# A nanobody against the polar face of a YhcH/YjgK/YiaL protein

A lysine keeping company with histidines, a glutamine and acidic side chains gives this site its character. It belongs to a YhcH/YjgK/YiaL family protein from the Terrabacteria group, and our binder is a 125-residue nanobody. All the structures and changes in binding here come from computation, with nothing measured.

Target: MIIDKMDNILLYKSMVTNLEAGLNAIKQLEVFEEGKYTFEGGFYMIQKGETKSLEEGTFEAHRKYIDIQIVVDGSEEVAWSDIKDLTTVIEYDDTKDAERFEGDKSHNILVSKDMFYIAFPHDAHRATGHTKEKHSYTKIVMKLPVEA

Starting nanobody: QVQLVESGGGSVQAGGSLRLSCAASGTIRIIEAIGWFRQAPGKEREGVAALEIYGGGTYYADSVKGRFTVSLDNAKNTVYLQMNSLKPEDTALYYCAAAASSEISYFEASDYDYWGQGTQVTVSA

Structure prediction before any mutation:
Amino acid sequence: MIIDKMDNILLYKSMVTNLEAGLNAIKQLEVFEEGKYTFEGGFYMIQKGETKSLEEGTFEAHRKYIDIQIVVDGSEEVAWSDIKDLTTVIEYDDTKDAERFEGDKSHNILVSKDMFYIAFPHDAHRATGHTKEKHSYTKIVMKLPVEA
Amino acid sequence: QVQLVESGGGSVQAGGSLRLSCAASGTIRIIEAIGWFRQAPGKEREGVAALEIYGGGTYYADSVKGRFTVSLDNAKNTVYLQMNSLKPEDTALYYCAAAASSEISYFEASDYDYWGQGTQVTVSA
């Protein structure tokens, strides 16, 4: 899983199909309204909320899309694991593009305003968490296709 | 597998109150959020309230803000929708739904994985 500041995101463009198209789709946003938005090459969602207990819940991973999450306001903690180190609890669902897992959440990091993370198909993640206190976030969840 | 059973629907006069219940059973540890949706005759299904299971937020559509409150009883695995100051426009079939992902829009019905059968709420003038 890649975690970095937005100023560095173009370092990864050769690893992520349609990265520049996705960045162009969001560059004109002045207001971050919740919803799903499509563009030629992928889609994104805007989420606003409060964090939840990181220790609880499940990991998820995707097979059709690379998952890019960009924090535009506030912060969240994300747990990471390789899918090989986890136990599947919901088999892959082709219509949702998701498989869900249980396992150790000890690998976790705070992702703050102007930071992003990129989850490839082997990167299981448990997002929107806190280890201490509840706090708020606004983020973009961008889905870009895995090269076949 | 997750099963959801709604209860508490009924008829009430405008200005009255009702409390809906959504009892969850099965593999409930996979649930990330519970949402309440409603569908009036001839209208599209719309989200009205949502709750994150693991201590996250609660969310409300503008049409119900200040009148509806969503809450969780962990001991009973039950989510409640307290509906106060009911209006005739609130008349609908109310559904609870569960999402197993945190990557959702809380009022987007297609993001929810498991659905109850619904309970009717009728508000007379």

Numbering is sequential along each chain, without an antibody numbering scheme. The lysine in question is the target's Lys143, and the nanobody's CDR3 places Glu103 against it, while CDR1 and CDR2 meet other parts of the surface. Each round makes a replacement in the current lead, initially the starting nanobody, and is judged against that lead.

## CDR3 and the target's strands

The first round, D111S, is predicted to weaken binding. The binder's Asp111 forms a salt bridge with the target's Lys36, whereas serine finds no lasting partner. A new backbone hydrogen bond from the binder's Tyr112 to the target's Lys96 apparently cannot make up for the lost charge pair, so the aspartate stays.

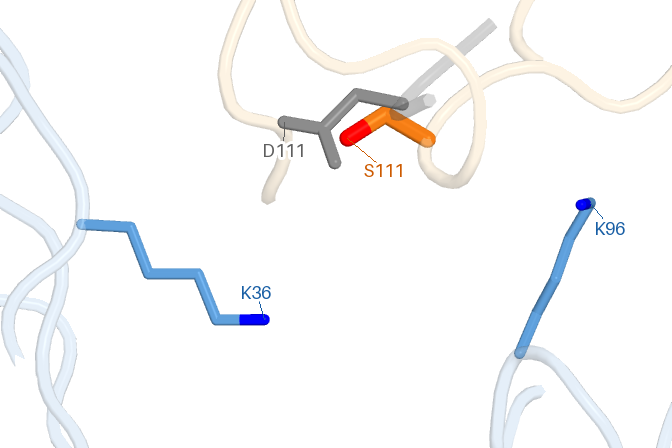
D111S beside the target's Lys36 and Lys96, with the old side chain gray, the new one orange and target residues blue. The close-ups each come from a single predicted structure, whose polar contacts are dashed; the description keeps to bonds found in a majority of the models.

Y106F leaves predicted binding about the same. The binder's Tyr106 only grazes the target's Glu34, Lys48 and Tyr137, and phenylalanine just brushes Glu34, so the hydroxyl seems to matter little. Elsewhere, the binder's Asp113 gains a salt bridge to the target's Arg100, while its Glu32 and Tyr59 lose contacts with the target's Lys52 and Gly49, respectively. The lead is unchanged.

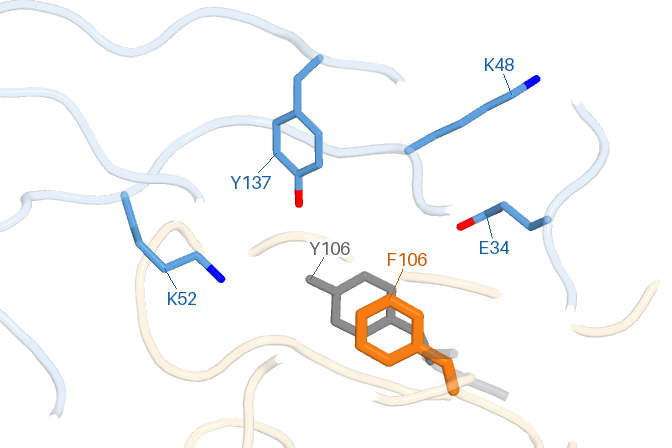
Y106F with the target's Glu34, Lys48, Lys52 and Tyr137.

E103D is predicted to impair binding severely. The binder's Glu103 pairs with the target's Lys143 and hydrogen-bonds to His62, Gln69 and His125, despite the like charges of Glu60 and Asp67 nearby. With aspartate, the complex cannot be modelled reliably. The charge is the same but the chain is a methylene shorter, which suggests that the carboxylate must reach exactly the right spot to offset its acidic neighbors.

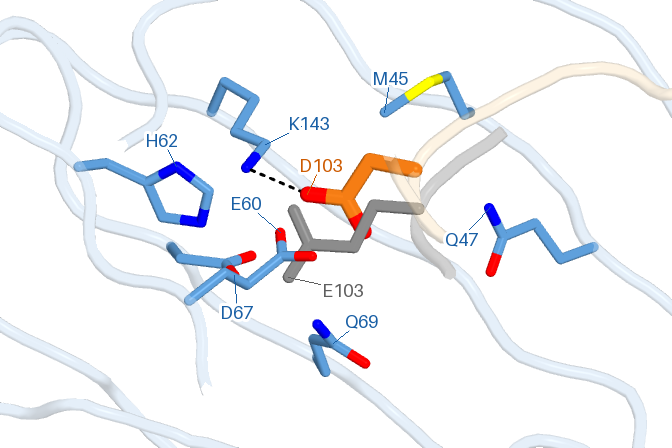
E103D among target residues including Glu60, His62, Asp67, Gln69 and Lys143.

## From the Lys134 loop across to Lys36

G56K, in CDR2, has an essentially neutral predicted effect and is not kept. The backbone of the binder's Gly56 hydrogen-bonds to the target's Lys134, while the new lysine makes no persistent contact. The binder's Tyr59 also slips off the target's Gly49. Neither contact looks essential.

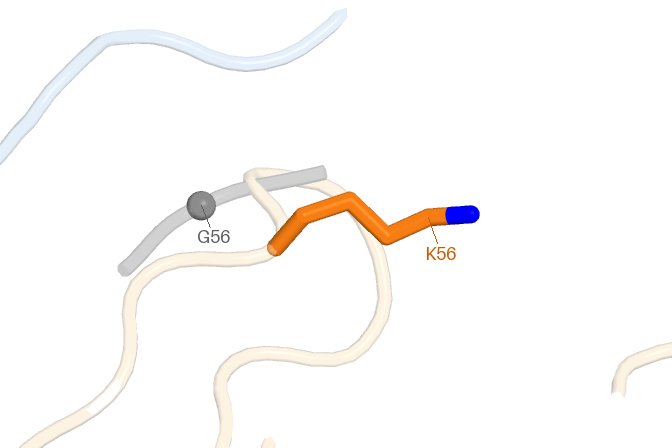
G56K, with the old binder superimposed on the new pose and no target residue near enough to draw.

With R29K, in CDR1, predicted binding again hardly moves. Lysine preserves the salt bridge that the binder's Arg29 makes with the target's Glu102, so either positive group seems adequate. The lead keeps its arginine.

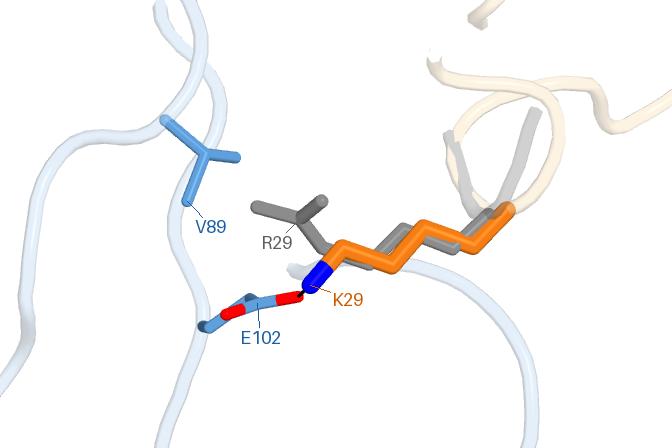
R29K near the target's Val89 and Glu102.

Back in CDR3, S105R is predicted to destabilize the complex greatly. The binder's Ser105 lies lightly against the target's Gly35, Lys36 and Met45, and the arginine variant yields no trustworthy arrangement. A long cation beside Lys36 could suffer both crowding and repulsion. Serine stays, a reminder that sparse contact need not mean spare room.

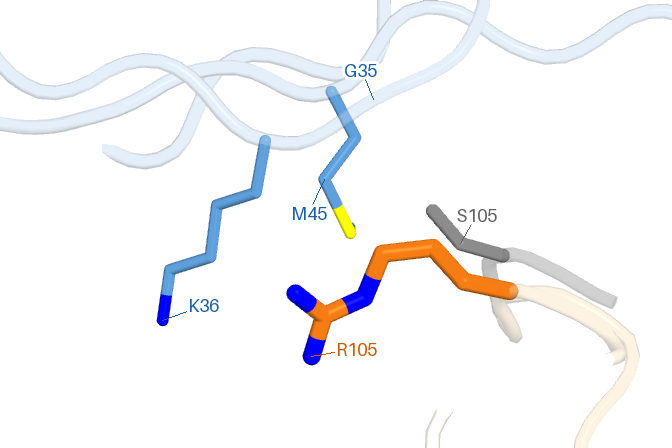
S105R with the target's Gly35, Lys36 and Met45.

## CDR1 and CDR2 around the target's Lys52

The Y54R variant is predicted to bind far more weakly. The binder's Tyr54 rests on the target's Glu56 and Gly57 and shares a main-chain hydrogen bond with Ser53. Arginine loses that bond and only skims the other residues, and the binder's Ser110 also lets go of the target's Lys96. A flat ring probably suits this loop better than a flexible cation, even with a glutamate close by.

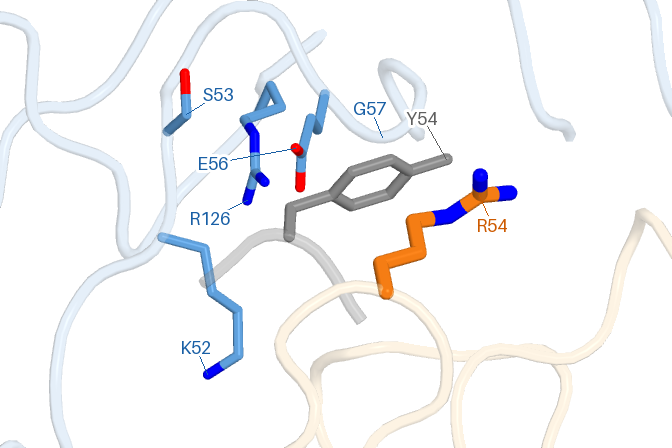
Y54R with the target's Lys52, Ser53, Glu56, Gly57 and Arg126.

For E32Y, the predicted effect is strongly negative. The binder's Glu32 forms salt bridges with the target's Lys52 and Arg126. Tyrosine instead packs against Lys52 and Gly57 and hydrogen-bonds to the backbone of Thr58. These new contacts seem a poor exchange for an acid between basic side chains, and glutamate remains.

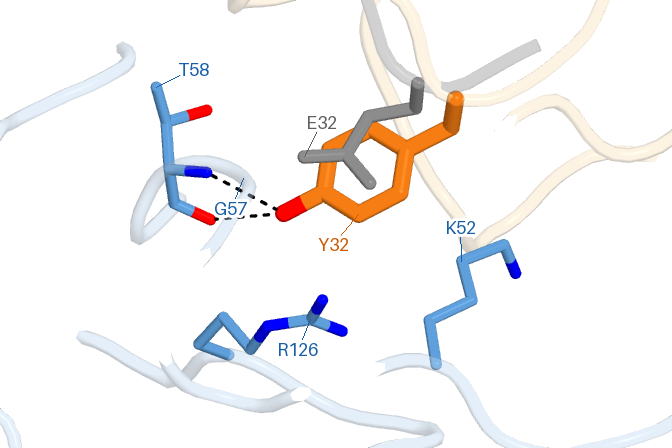
E32Y with the target's Lys52, Gly57, Thr58 and Arg126.

G55Q is predicted to weaken binding sharply. The binder's Gly55 makes a backbone hydrogen bond to the target's Lys134, and with glutamine the complex has no dependable pose. The side chain may be too long for this close approach, though that is only an inference. The lead is still the starting nanobody.

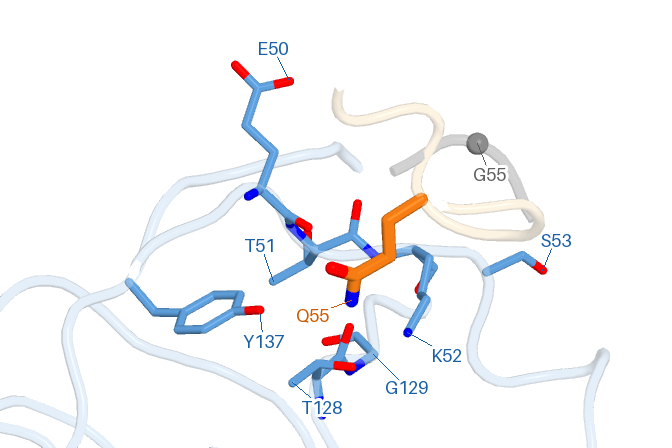
The G55Q variant superimposed on the earlier pose, with target residues including Glu50, Thr51, Lys52 and Ser53.

## CDR3 among the charged side chains

S101D is predicted to impair binding badly. The binder's Ser101 hydrogen-bonds to the target's Glu60, and the aspartate variant cannot be placed with confidence. Swapping a hydroxyl for a carboxylate would remove a donor and set one acid against another, a plausible reason to leave serine here.

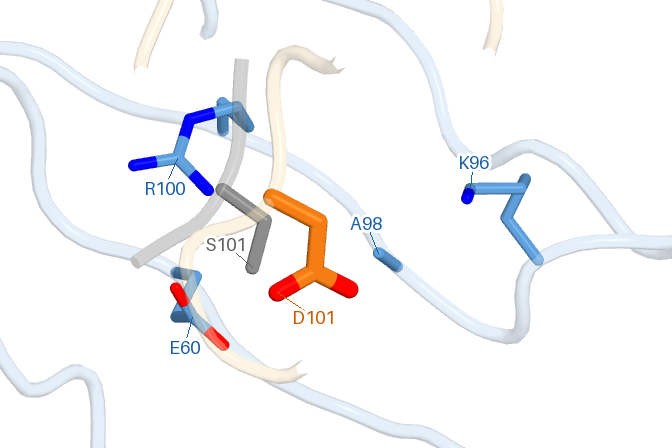
S101D with the target's Glu60, Lys96, Ala98 and Arg100.

E108D is predicted to strengthen binding, and this variant becomes the current lead. The binder's Glu108 has no stable partner on the target, but aspartate forms a salt bridge with Lys36. The shorter chain presumably holds its charge in a better place. The same shortening is costly at binder position 103, so the choice between these acids depends on local geometry.

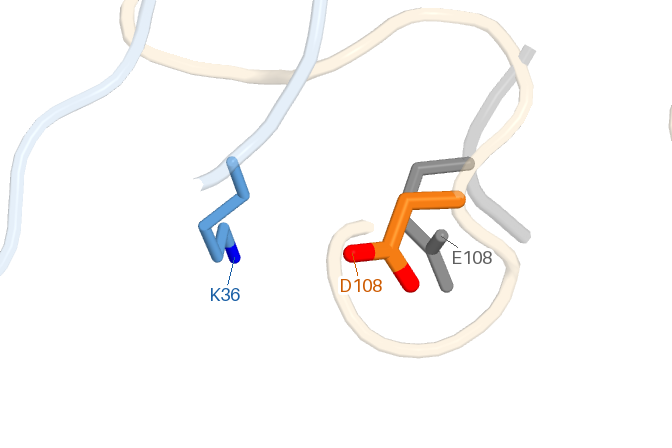
E108D beside the target's Lys36.

A100D, made on that new lead, produces no appreciable change in predicted binding. Like the binder's Ala100, aspartate makes a backbone hydrogen bond to the target's Arg100, and it adds packing on Ile90 and a salt bridge with Lys96. Meanwhile the binder's Ser110 loses its backbone bond to that same lysine. Gain and loss may cancel, and alanine is retained.

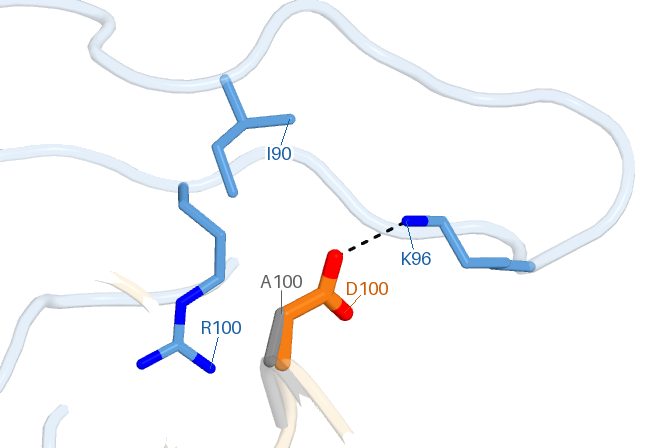
A100D with the target's Ile90, Lys96 and Arg100.

E103W is predicted to destabilize the complex severely. In the current lead, the binder's Glu103 packs against the target's Glu60 and Val141 while holding its hydrogen bonds and its bridge to Lys143. Tryptophan, like aspartate earlier, leaves the binding geometry unresolved. Together they suggest that the pocket needs both glutamate's charge and its dimensions.

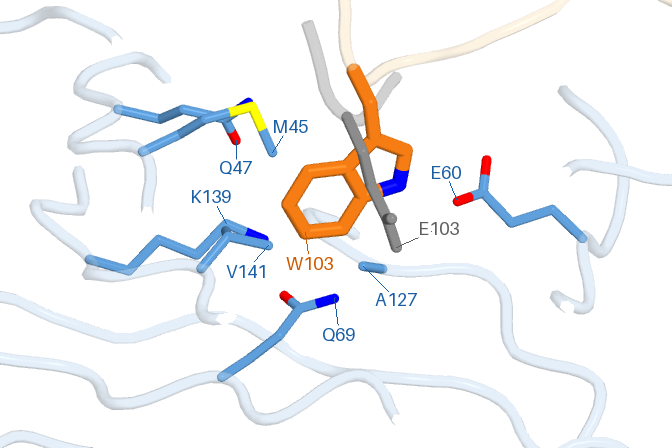
E103W among target residues including Met45, Gln47, Glu60, Gln69 and Val141.

With D111V, the nanobody is predicted to bind much more weakly. As with serine, the bridge from the binder's Asp111 to the target's Lys36 disappears and nothing takes its place. Asp108 evidently does not make this acid redundant. Valine's branched, nonpolar shape may add to the cost, although the two replacements are tested in different leads.

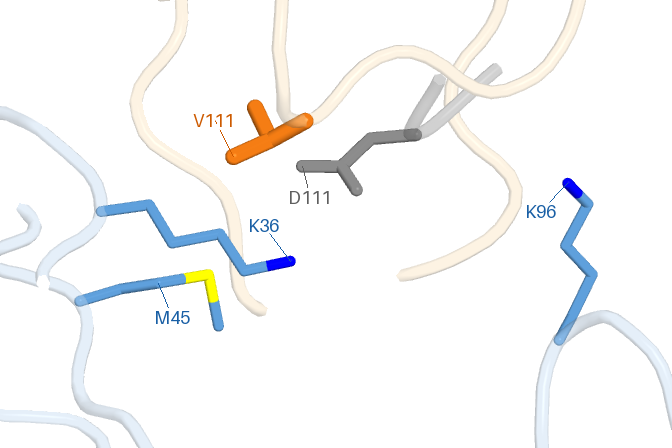
D111V with the target's Lys36, Met45 and Lys96.

## Packing by CDR2 and CDR1

Y59F makes little difference to predicted binding and is set aside. In this lead the binder's Tyr59 has only glancing contact with the target's Lys48, Gly49 and Glu50, and phenylalanine is similarly loose against Glu34 and Lys48. The binder's Arg29 gains some packing on the target's Glu102. The tyrosine hydroxyl appears dispensable at this stage.

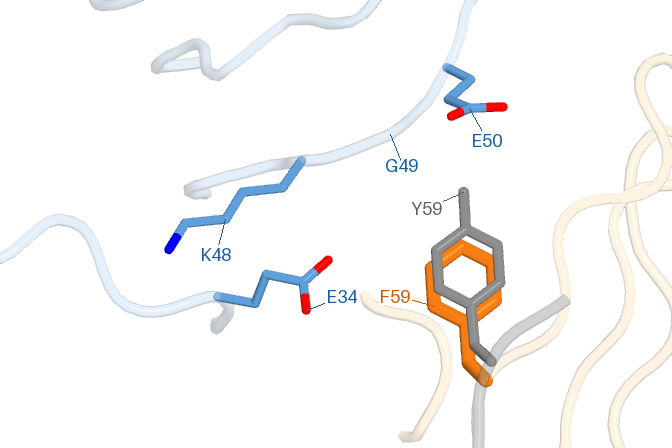
Y59F with the target's Glu34, Lys48, Gly49 and Glu50.

The predicted effect of G55S is positive, and it joins E108D in the current lead. Serine preserves the backbone hydrogen bond from the binder's Gly55 to the target's Lys134 and adds packing against Lys52. Given the glutamine result, there seems to be room for a small side chain here but not a long one.

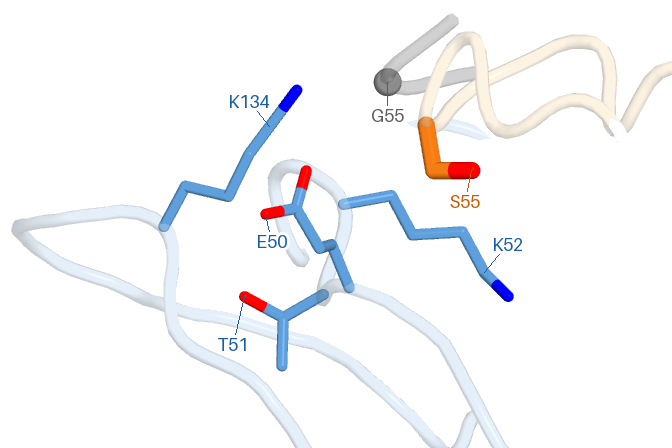
G55S with the target's Glu50, Thr51, Lys52 and Lys134.

I30L is predicted to improve binding and is also carried forward. The binder's Ile30 packs against the target's Ile90, while leucine reaches Val89 as well. Moving the branch point outward probably lets the same nonpolar volume cover more of this hydrophobic patch.

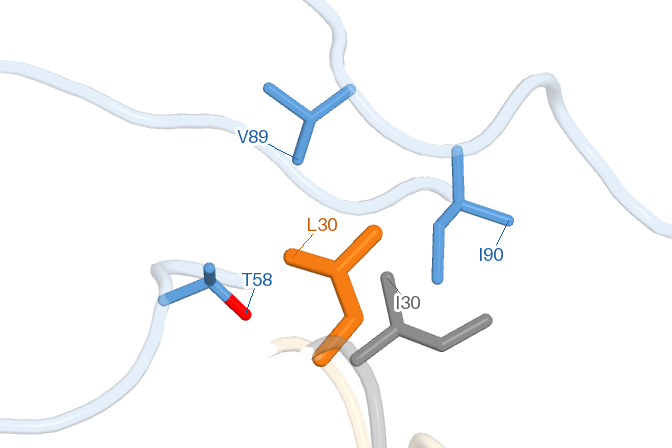
I30L with the target's Thr58, Val89 and Ile90.

## The whole interface

The best design is I30L+G55S+E108D, which has a confidently modelled interface and is predicted to bind far more tightly than the starting nanobody.

Final nanobody: QVQLVESGGGSVQAGGSLRLSCAASGTIRLIEAIGWFRQAPGKEREGVAALEIYSGGTYYADSVKGRFTVSLDNAKNTVYLQMNSLKPEDTALYYCAAAASSEISYFDASDYDYWGQGTQVTVSA

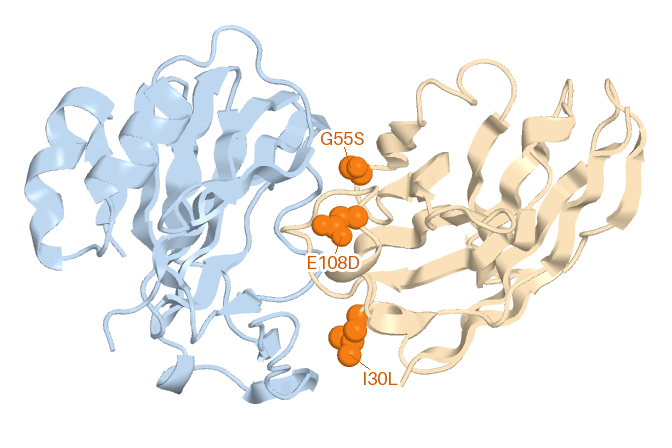
The final complex, with the target pale blue, the binder pale orange and side chains that differ from the start as orange spheres.

The predictions favor a binder anchored by Glu103 in the pocket around the target's Lys143, with Ser101 hydrogen-bonding to the target's Glu60 and the backbone of binder residues 102 and 104 engaging Gln47. Around that core, the target's basic residues call for well-placed acids: aspartates at binder positions 108 and 111 for Lys36, and glutamate at 32, which in the final model pairs with Arg100 and Arg126.

On the binder's flanks, the models prefer leucine at 30 for the hydrophobic patch, tyrosine at 54 against the target's loop, and small serines at 55 and 105. Either arginine or lysine serves at 29, and positions 56, 59, 100 and 106 tolerate the replacements tried. What the predictions warn against is shortening or enlarging Glu103, removing the charge at 32 or 111, putting an acid at 101, trading the ring at 54 for arginine, and forcing long side chains into 55 or 105.